Student: The target is a Streptococcus N-acetyltransferase, or possibly one domain of it: MSVVKIRSQEPSDGPALFQLYAQQGWDSFSQELLEQLLTASHWLMLEQEGQIIGSARYLTDGLRTVYLCELLVKAEYRRQGYGSQLMAELRRRYPGLRIDLISGADIFYDSLKMTRRGMGYRSKPEI

The starting antibody Fv is: VH: QVQLVQSGAEVKKPGSSVKVSCKSSGGKFSNFIFSWVRQAPGQGLDWMGGINVRNGIRAYAQKFQGRVTISADIFSNTAYMELNSLTSEDTAVYFCARAYVFRDDGGMDVWGQGTTVTVSS VL: QSALTQPPAVSGTPGQRVTISCSGSDSKVAELFINWYQQFPGTAPKLLIYSDDSRPSVVPDRFSGSKSGTSASLAISGLQSEDEAEYYCAATQNVYKPWVFGGGTQLTVL

Modelled complex:
């Protein structure tokens, strides 16, 4: 039986993260950017037999709010509860903080009983 | 070179204060949480408190609350611990240690050499 | 607040496998990250195990950590005379929370 582990990031996770983000079609995340983000954000890595099959990147002040930036599970591993496991680990690490996000998958977050708080807004970066 | 270098040994009288410094090198100073851990002669490790350099938020163990002040100076890459109202029970080696702020499941992977504080009358 | 309990002493002979336990007063150990530190006399502690069972690359693979229910364990296989030291478990909820140390375990290699 394959054991799934959730852990924080290691410096060597960059190439696997790049492949995961590229599979999602998120081309604005270069491998160089992802490797920099590994040292500038909090991460969960969902690992099966040494392979990264999902991730979550989050920001927090440790006092009030966890902001979930991205939540990814490899396409072939979706709908097996792994997204919920990543969210449960965030809750386990920060039981007293709220977890906020801008949803790209409303049905998934609704299934977790998260409350819709209003419209999300994003100011597009200027290049 | 990753290291924490602490100030030298101190001999103090009861009722006085001590301030120990911990200079950090290797990595960006604001990426770490610095902890202070003391060890009385023949005794175990006793976490005193820590500071998140990025936002300045401090935490203290209950037994030291009110007597300890922990601070950091980002200009000099130095963390400080000041302990007031010293008694002979405060005679100990005082260690600083750091943990990377972005890994919740990591540990204190870099430690200073320790600073011996002796409180005698 | 929560105390972590370790046996005060453990002994073994070269080549044996020894374990050092670390237990909390309730089920909170299951929810915490457990670290293990090694300390030789007159020196600073050294991180041996983090995140319950993860090992820094410089630490030999004969050191391993585990966690089950209300307790955690450090195992040392292939015991060597150089392993004679004090071992501490420590626990935290996340990087922003206080650390709690166990009382320490003196390992003697006979």
């Amino acid at each position: 039986m394959s054991v799934v582990k959730i852990r924080s990031q290691e410096p060597s996770d960059g190439p696997a993260l790049f492949q995961l983000y590229a599979q999602q079609g998120w081309d604005s995340f270069s491998q160089e950017l992802l490797e920099q983000l590994l040292t500038a954000s909090h991460w969960l890595m969902l690992e099966q037999e040494g392979q990264i099959i999902g991730s979550a990147r989050y920001l927090t002040d440790g006092l009030r709010t966890v902001y979930l930036c991205e939540l990814l599970v490899k396409a072939e591993y979706r709908r097996q509860g792994y997204g919920s496991q990543l969210m449960a680990e965030l809750r386990r690490r920060y039981p007293g903080l709220r977890i906020d996000l801008i949803s790209g998958a409303d049905i998934f977050y609704d299934s977790l009983k998260m409350t819709r708080r209003g419209m999300g807004y994003r100011s597009k970066p200027e290049i | 070179q990753v290291q924490l270098v602490q100030s030298g040994a101190e001999v103090k009288k009861p009722g006085s204060s001590v301030k120990v410094s911990c200079k950090s090198s290797g990595g960006k100073f604001s990426n770490f949480i610095f902890s202070w851990v003391r060890q009385a002669p023949g005794q175990g490790l006793d976490w005193m408190g820590g500071i998140n350099v990025r936002n300045g938020i401090r935490a203290y163990a209950q037994k030291f609350q009110g007597r300890v002040t922990i601070s950091a100076d980002i200009f000099s890459n130095t963390a400080y611990m000041e302990l007031n109202s010293l008694t002979s029970e405060d005679t100990a080696v005082y260690f600083c240690a750091r943990a990377y702020v972005f890994r919740d499941d990591g540990g204190m992977d870099v430690w200073g050499q320790g600073t011996t504080v002796t409180v005698s009358s | 607040q929560s105390a972590l309990t370790q046996p005060p002493a453990v002994s073994g002979t070269p080549g044996q496998r020894v374990t050092i336990s670390c237990s909390g007063s309730d089920s909170k150990v299951a929810e915490l990250f457990i670290n293990w530190y090694q300390q030789f006399p007159g020196t600073a502690p050294k991180l041996l195990i983090y995140s319950d069972d993860s090992r820094p690359s410089v630490v030999p693979d004969r050191f391993s950590g585990s966690k089950s229910g209300t307790s955690a364990s450090l195992a040392i296989s292939g015991l060597q005379s150089e392993d004679e030291a004090e071992y501490y478990c420590a626990a935290t909820q996340n990087v922003y929370k206080p650390w709690v140390f166990g009382g320490g375990t003196q390992l003697t290699v006979l």

Where do they meet?

Tutor: The site includes target S8 to E10, T39 to H42, Y58 to L63 and R92 to P95. Antibody residues carry HC or LC, for heavy or light chain, and are numbered sequentially along each; unprefixed residues are the target's. Every structure and outcome here is a computed prediction, untested by experiment.

Student: In CDR-H3, HC R103 forms a salt bridge with E10, while HC D104 pairs with R93 and hydrogen-bonds to Y58 and Y94. Would HC R103S + HC D104E outcompete the starting design, our incumbent?

Tutor: No, it is predicted to lose badly, with no reliable placement on the target. Losing a positive charge or lengthening the acid could be responsible.

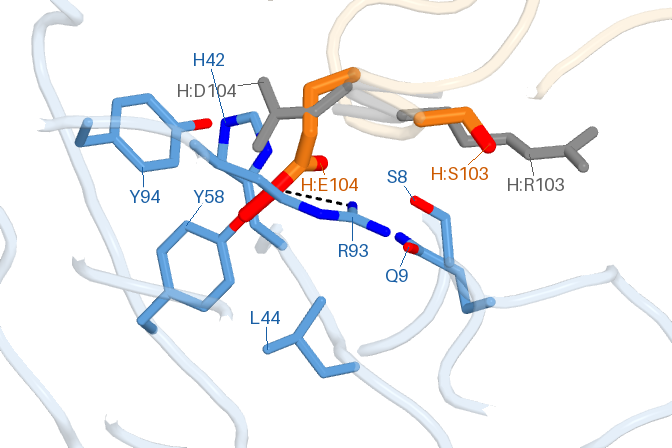
HC R103S + HC D104E near Q9, Y58, R93 and Y94, with old side chains gray, new ones orange and target residues blue. Only one of the repeated predictions is pictured each time, with dashes for its possible hydrogen bonds; the text counts only contacts that most of the models share.

Student: HC D105 hydrogen-bonds to S8 and pairs with R93; LC L32 grazes R92. Should I worry that HC D105N + LC L32Y might wreck binding?

Tutor: Yes, predicted binding is far worse, and the complex is uncertain. Asparagine cannot keep the salt bridge, though the bulkier tyrosine may also hurt.

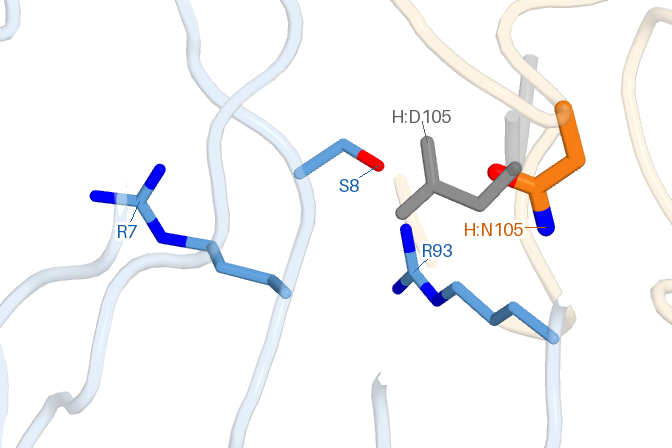
HC D105N beside R7, S8 and R93.

Student: HC D104L alone replaces the acid touching Y58, R93 and Y94. Is that a gain-of-binding mutant?

Tutor: No, the modelled loss is large, and no convincing pose emerges. Leucine branches like aspartate but offers neither charge nor hydrogen bonds, so shape alone seems insufficient.

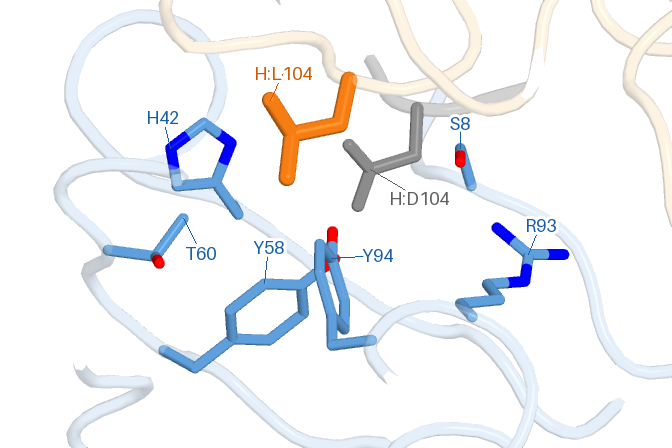
HC D104L among H42, Y58, R93 and Y94.

Student: HC D104M + LC V95T changes that same acid and a valine that brushes H42. Is it worse than the incumbent?

Tutor: Yes, far worse by prediction, with no dependable contacts to inspect. Flexible methionine probably cannot replace the polar bonds either; the threonine's share is unknown.

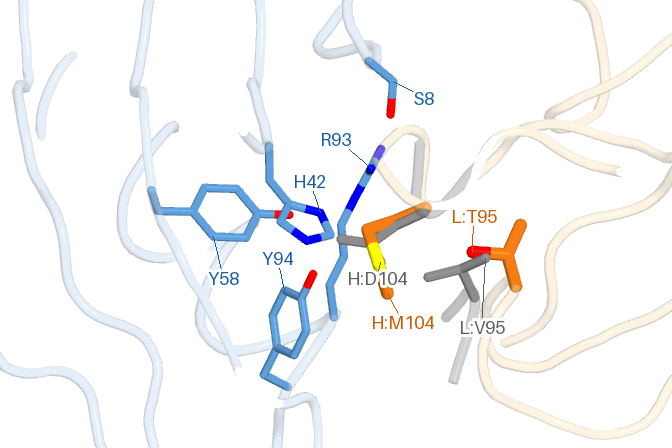
HC D104M + LC V95T with H42, Y58, R93 and Y94.

Student: In CDR-L1, LC E31 hydrogen-bonds to R92 through its own backbone. Would LC E31N outcompete the incumbent?

Tutor: Yes, it is predicted to, and becomes the incumbent. Asparagine keeps that bond and also rests against R92, so a shorter, neutral side chain may fit better. Elsewhere, HC D104 trades its R93 salt bridge for a hydrogen bond to H42, which LC Y96 releases.

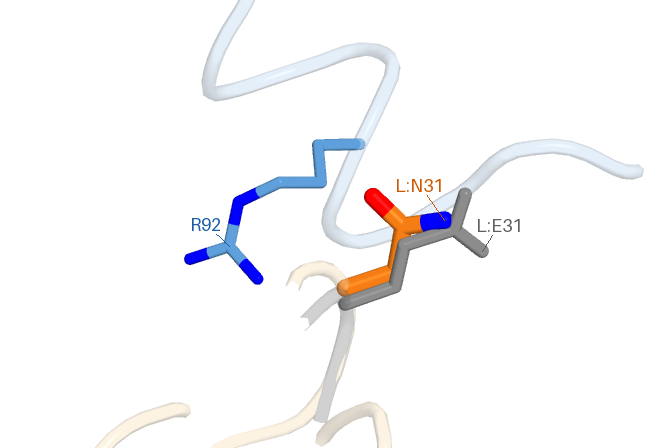
LC E31N next to R92.

Student: In CDR-H3, HC A99 has no steady target contact, while HC F102 lies along T39 to H42. I'm worried about HC A99M + HC F102T. Should I be?

Tutor: No, binding is expected to improve, and both changes are kept. Threonine retains a backbone bond to H42 and adds hydrogen bonds to Q9 and the backbones of T39 and S41. HC R54 also reaches the A40 backbone. A small hydroxyl probably suits these polar groups better than a ring, though the methionine, still without steady contact, could help indirectly.

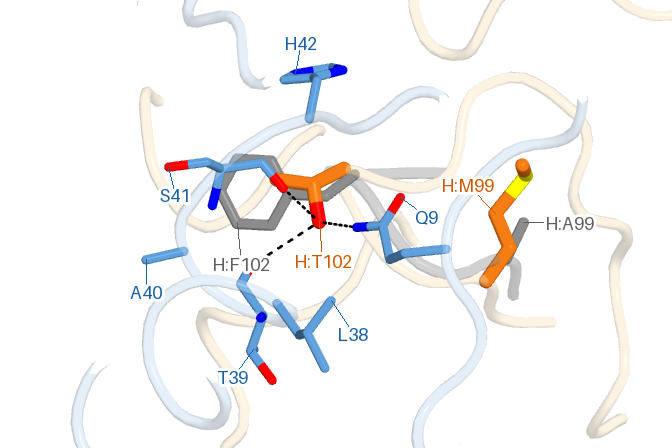
HC A99M + HC F102T with Q9 and L38 to H42.

Student: HC D105 holds S8 and R93, while LC N94 in CDR-L3 bonds to the R93 backbone and touches target Y94. Does HC D105E + LC N94S count as a gain?

Tutor: No, computed binding drops steeply, leaving the pose unresolved. Charge is preserved, so the longer acid or the shorter serine may misplace hydrogen bonds.

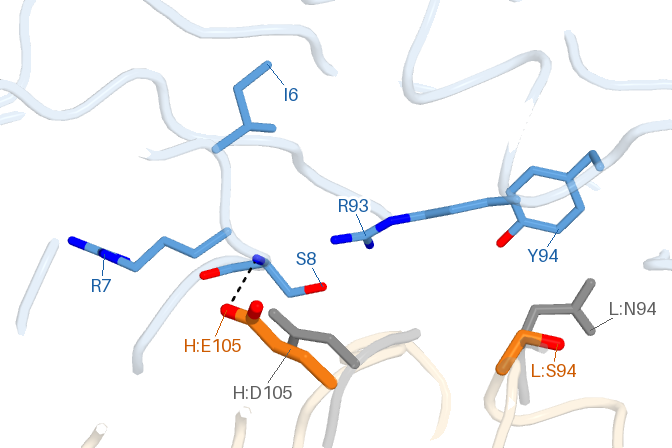
HC D105E + LC N94S near S8, R93 and Y94.

Student: HC T102 bonds to Q9, T39 and S41; LC Y96 bonds to the T60 backbone and lies against D61, G62 and Y94. Is HC T102F + LC Y96F worse than the incumbent?

Tutor: Yes, it is predicted to be worse. Both phenylalanines pack against the target, but those hydrogen bonds vanish, as does the HC R54 bond to A40. Either missing hydroxyl could matter.

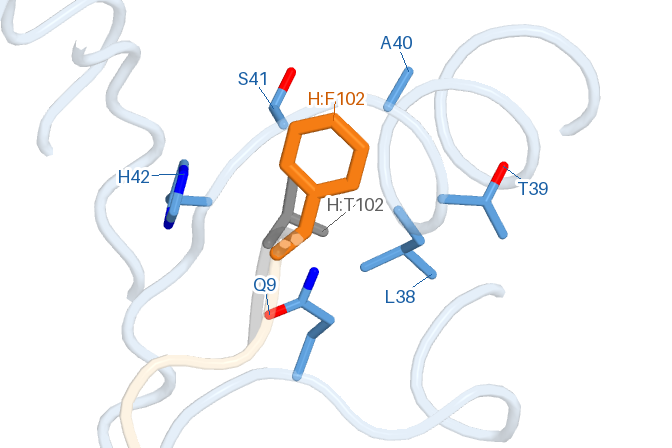
HC T102F beside Q9 and L38 to H42.

Student: HC D104 now bonds to H42, Y58 and Y94, and LC N94 still meets R93 and Y94. Would HC D104N + LC N94Q outcompete the incumbent?

Tutor: No, it is expected to fall far behind, and its placement is unreliable. The hydrogen-bond network may need a carboxylate, or glutamine may be too long.

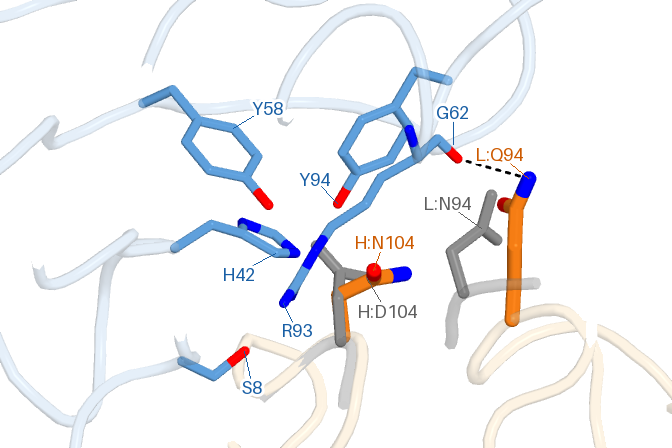
HC D104N + LC N94Q among H42, Y58, R93 and Y94.

Student: HC R54 in CDR-H2 bonds to the A40 backbone; LC Q93 bonds to the R92 backbone and touches P95. Should HC R54I + LC Q93W worry me?

Tutor: Yes, binding is predicted to worsen. Tryptophan keeps those contacts and adds R93, but isoleucine loses hold of the target and LC F33 leaves R92. Those losses may outweigh the additions.

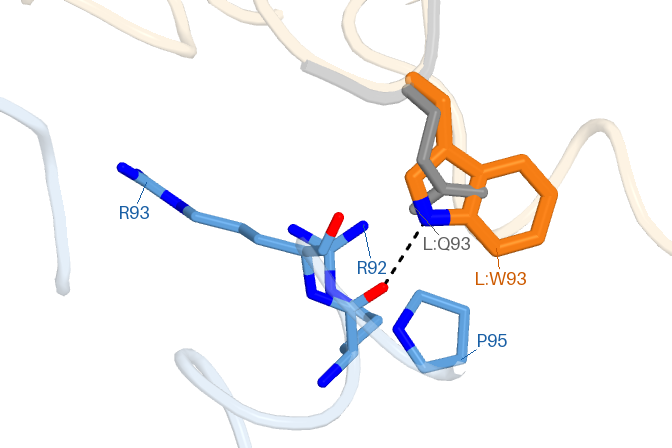
LC Q93W with R92, R93 and P95.

Student: HC Y100 initially touches T39 but has no steady contact in the incumbent, and LC A30 only skims R92. Is HC Y100N + LC A30E a gain-of-binding mutant?

Tutor: Yes, it gains predicted binding, and both changes carry forward. The contacts don't explain why: neither residue gains any, while HC N31 stops packing against T39 and LC N31 against R92. Loose attraction between the glutamate and R92 is one possibility.

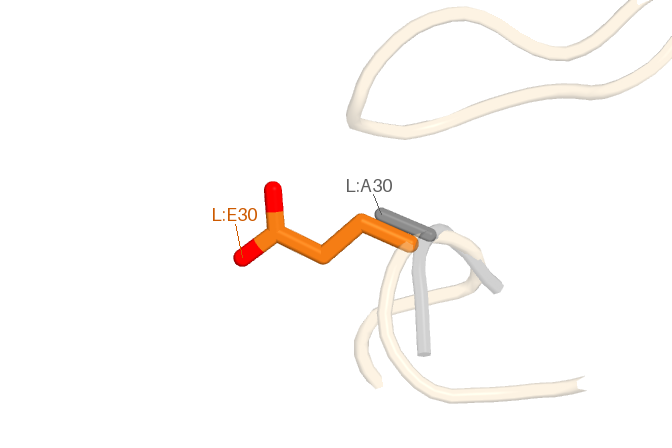
LC A30E, with no target residue close enough to draw.

Student: LC E30 skims R92, and LC Y96 sits against T60 to G62 and Y94. Is LC E30W + LC Y96M worse than the incumbent?

Tutor: Yes, modelled binding is weaker. Neither new residue holds a steady contact, and LC Q93 lets go of R92 and P95, although HC D104 regains its salt bridge and LC L32 engages R92. Losing the tyrosine is a plausible cause, but the acid may count too.

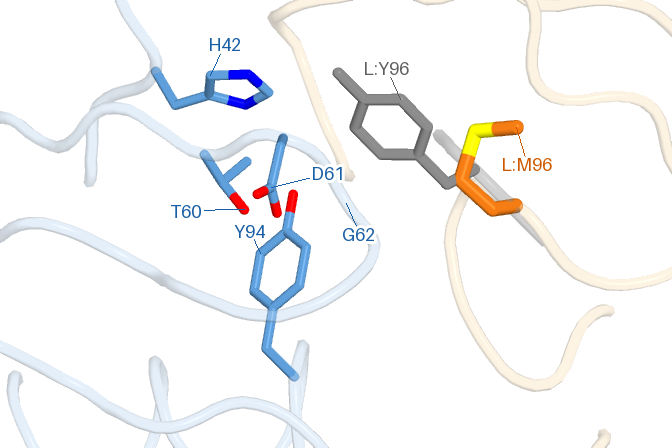
LC Y96M near T60, D61, G62 and Y94.

Student: LC F33 in CDR-L1 leans on R92 and R93. Would LC F33I outcompete the incumbent?

Tutor: No, it is predicted to lose. Isoleucine touches only R93, and despite new contacts elsewhere, hydrogen bonds from LC N31 to R92, HC D104 to H42 and LC Y96 to T60 disappear. A flat aromatic face probably suits the arginines better.

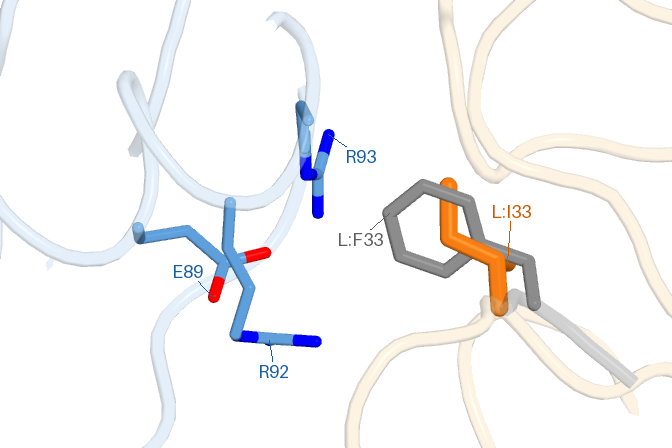
LC F33I beside E89, R92 and R93.

Student: HC D105 grips S8 through both backbone and side chain, and pairs with R93. Might HC D105P wreck binding?

Tutor: Yes, the predicted damage is severe, with no trustworthy pose. Proline removes the acid and the backbone NH, and may also distort the loop.

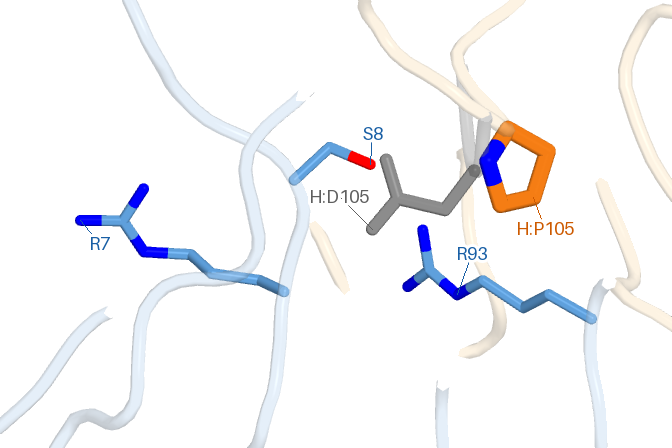
HC D105P with R7, S8 and R93.

Student: Should HC D105K, replacing that same partner of S8 and R93, be considered a gain?

Tutor: No, it is a large computed loss, and its contacts are uncertain. Lysine probably repels R93 where aspartate attracts it.

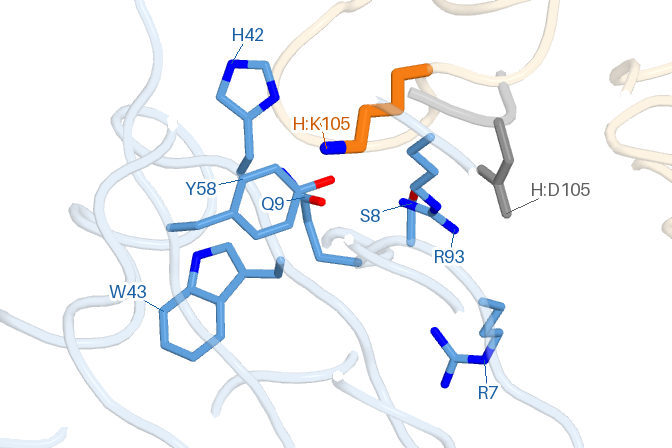
HC D105K laid onto the incumbent's pose, near R7, S8 and R93.

Student: Which design comes out best overall?

Tutor: The one carrying HC A99M + HC Y100N + HC F102T + LC A30E + LC E31N, predicted to bind far better than the start: VH: QVQLVQSGAEVKKPGSSVKVSCKSSGGKFSNFIFSWVRQAPGQGLDWMGGINVRNGIRAYAQKFQGRVTISADIFSNTAYMELNSLTSEDTAVYFCARMNVTRDDGGMDVWGQGTTVTVSS VL: QSALTQPPAVSGTPGQRVTISCSGSDSKVENLFINWYQQFPGTAPKLLIYSDDSRPSVVPDRFSGSKSGTSASLAISGLQSEDEAEYYCAATQNVYKPWVFGGGTQLTVL

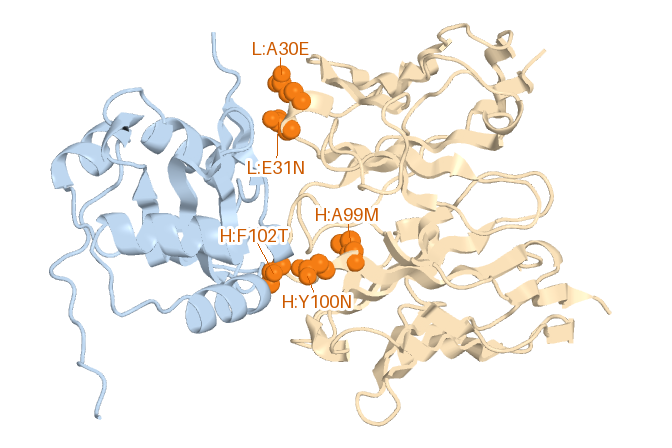
The whole final complex, with the target pale blue, the antibody pale orange and side chains that differ from the start as orange spheres.

Student: So what does this target want from a binder?

Tutor: The predictions favor a polar CDR-H3 built on two aspartates: HC D104 facing H42, Y58 and Y94, and HC D105 facing S8 and R93. Every mutant replacing either fares far worse, though the conservative swaps all come with a second change. They also favor aromatic LC F33 against R92 and R93, with the small amide of LC N31 alongside.

Less directly, paired changes support hydroxyls at HC T102 and LC Y96, arginines at HC R54 and HC R103, and amides at LC Q93 and LC N94, all of which bond to the target's backbone. Avoid hydrophobic replacements for HC D104, proline or positive charge at HC D105, and trading the rings of LC F33 or LC Y96 for aliphatic side chains.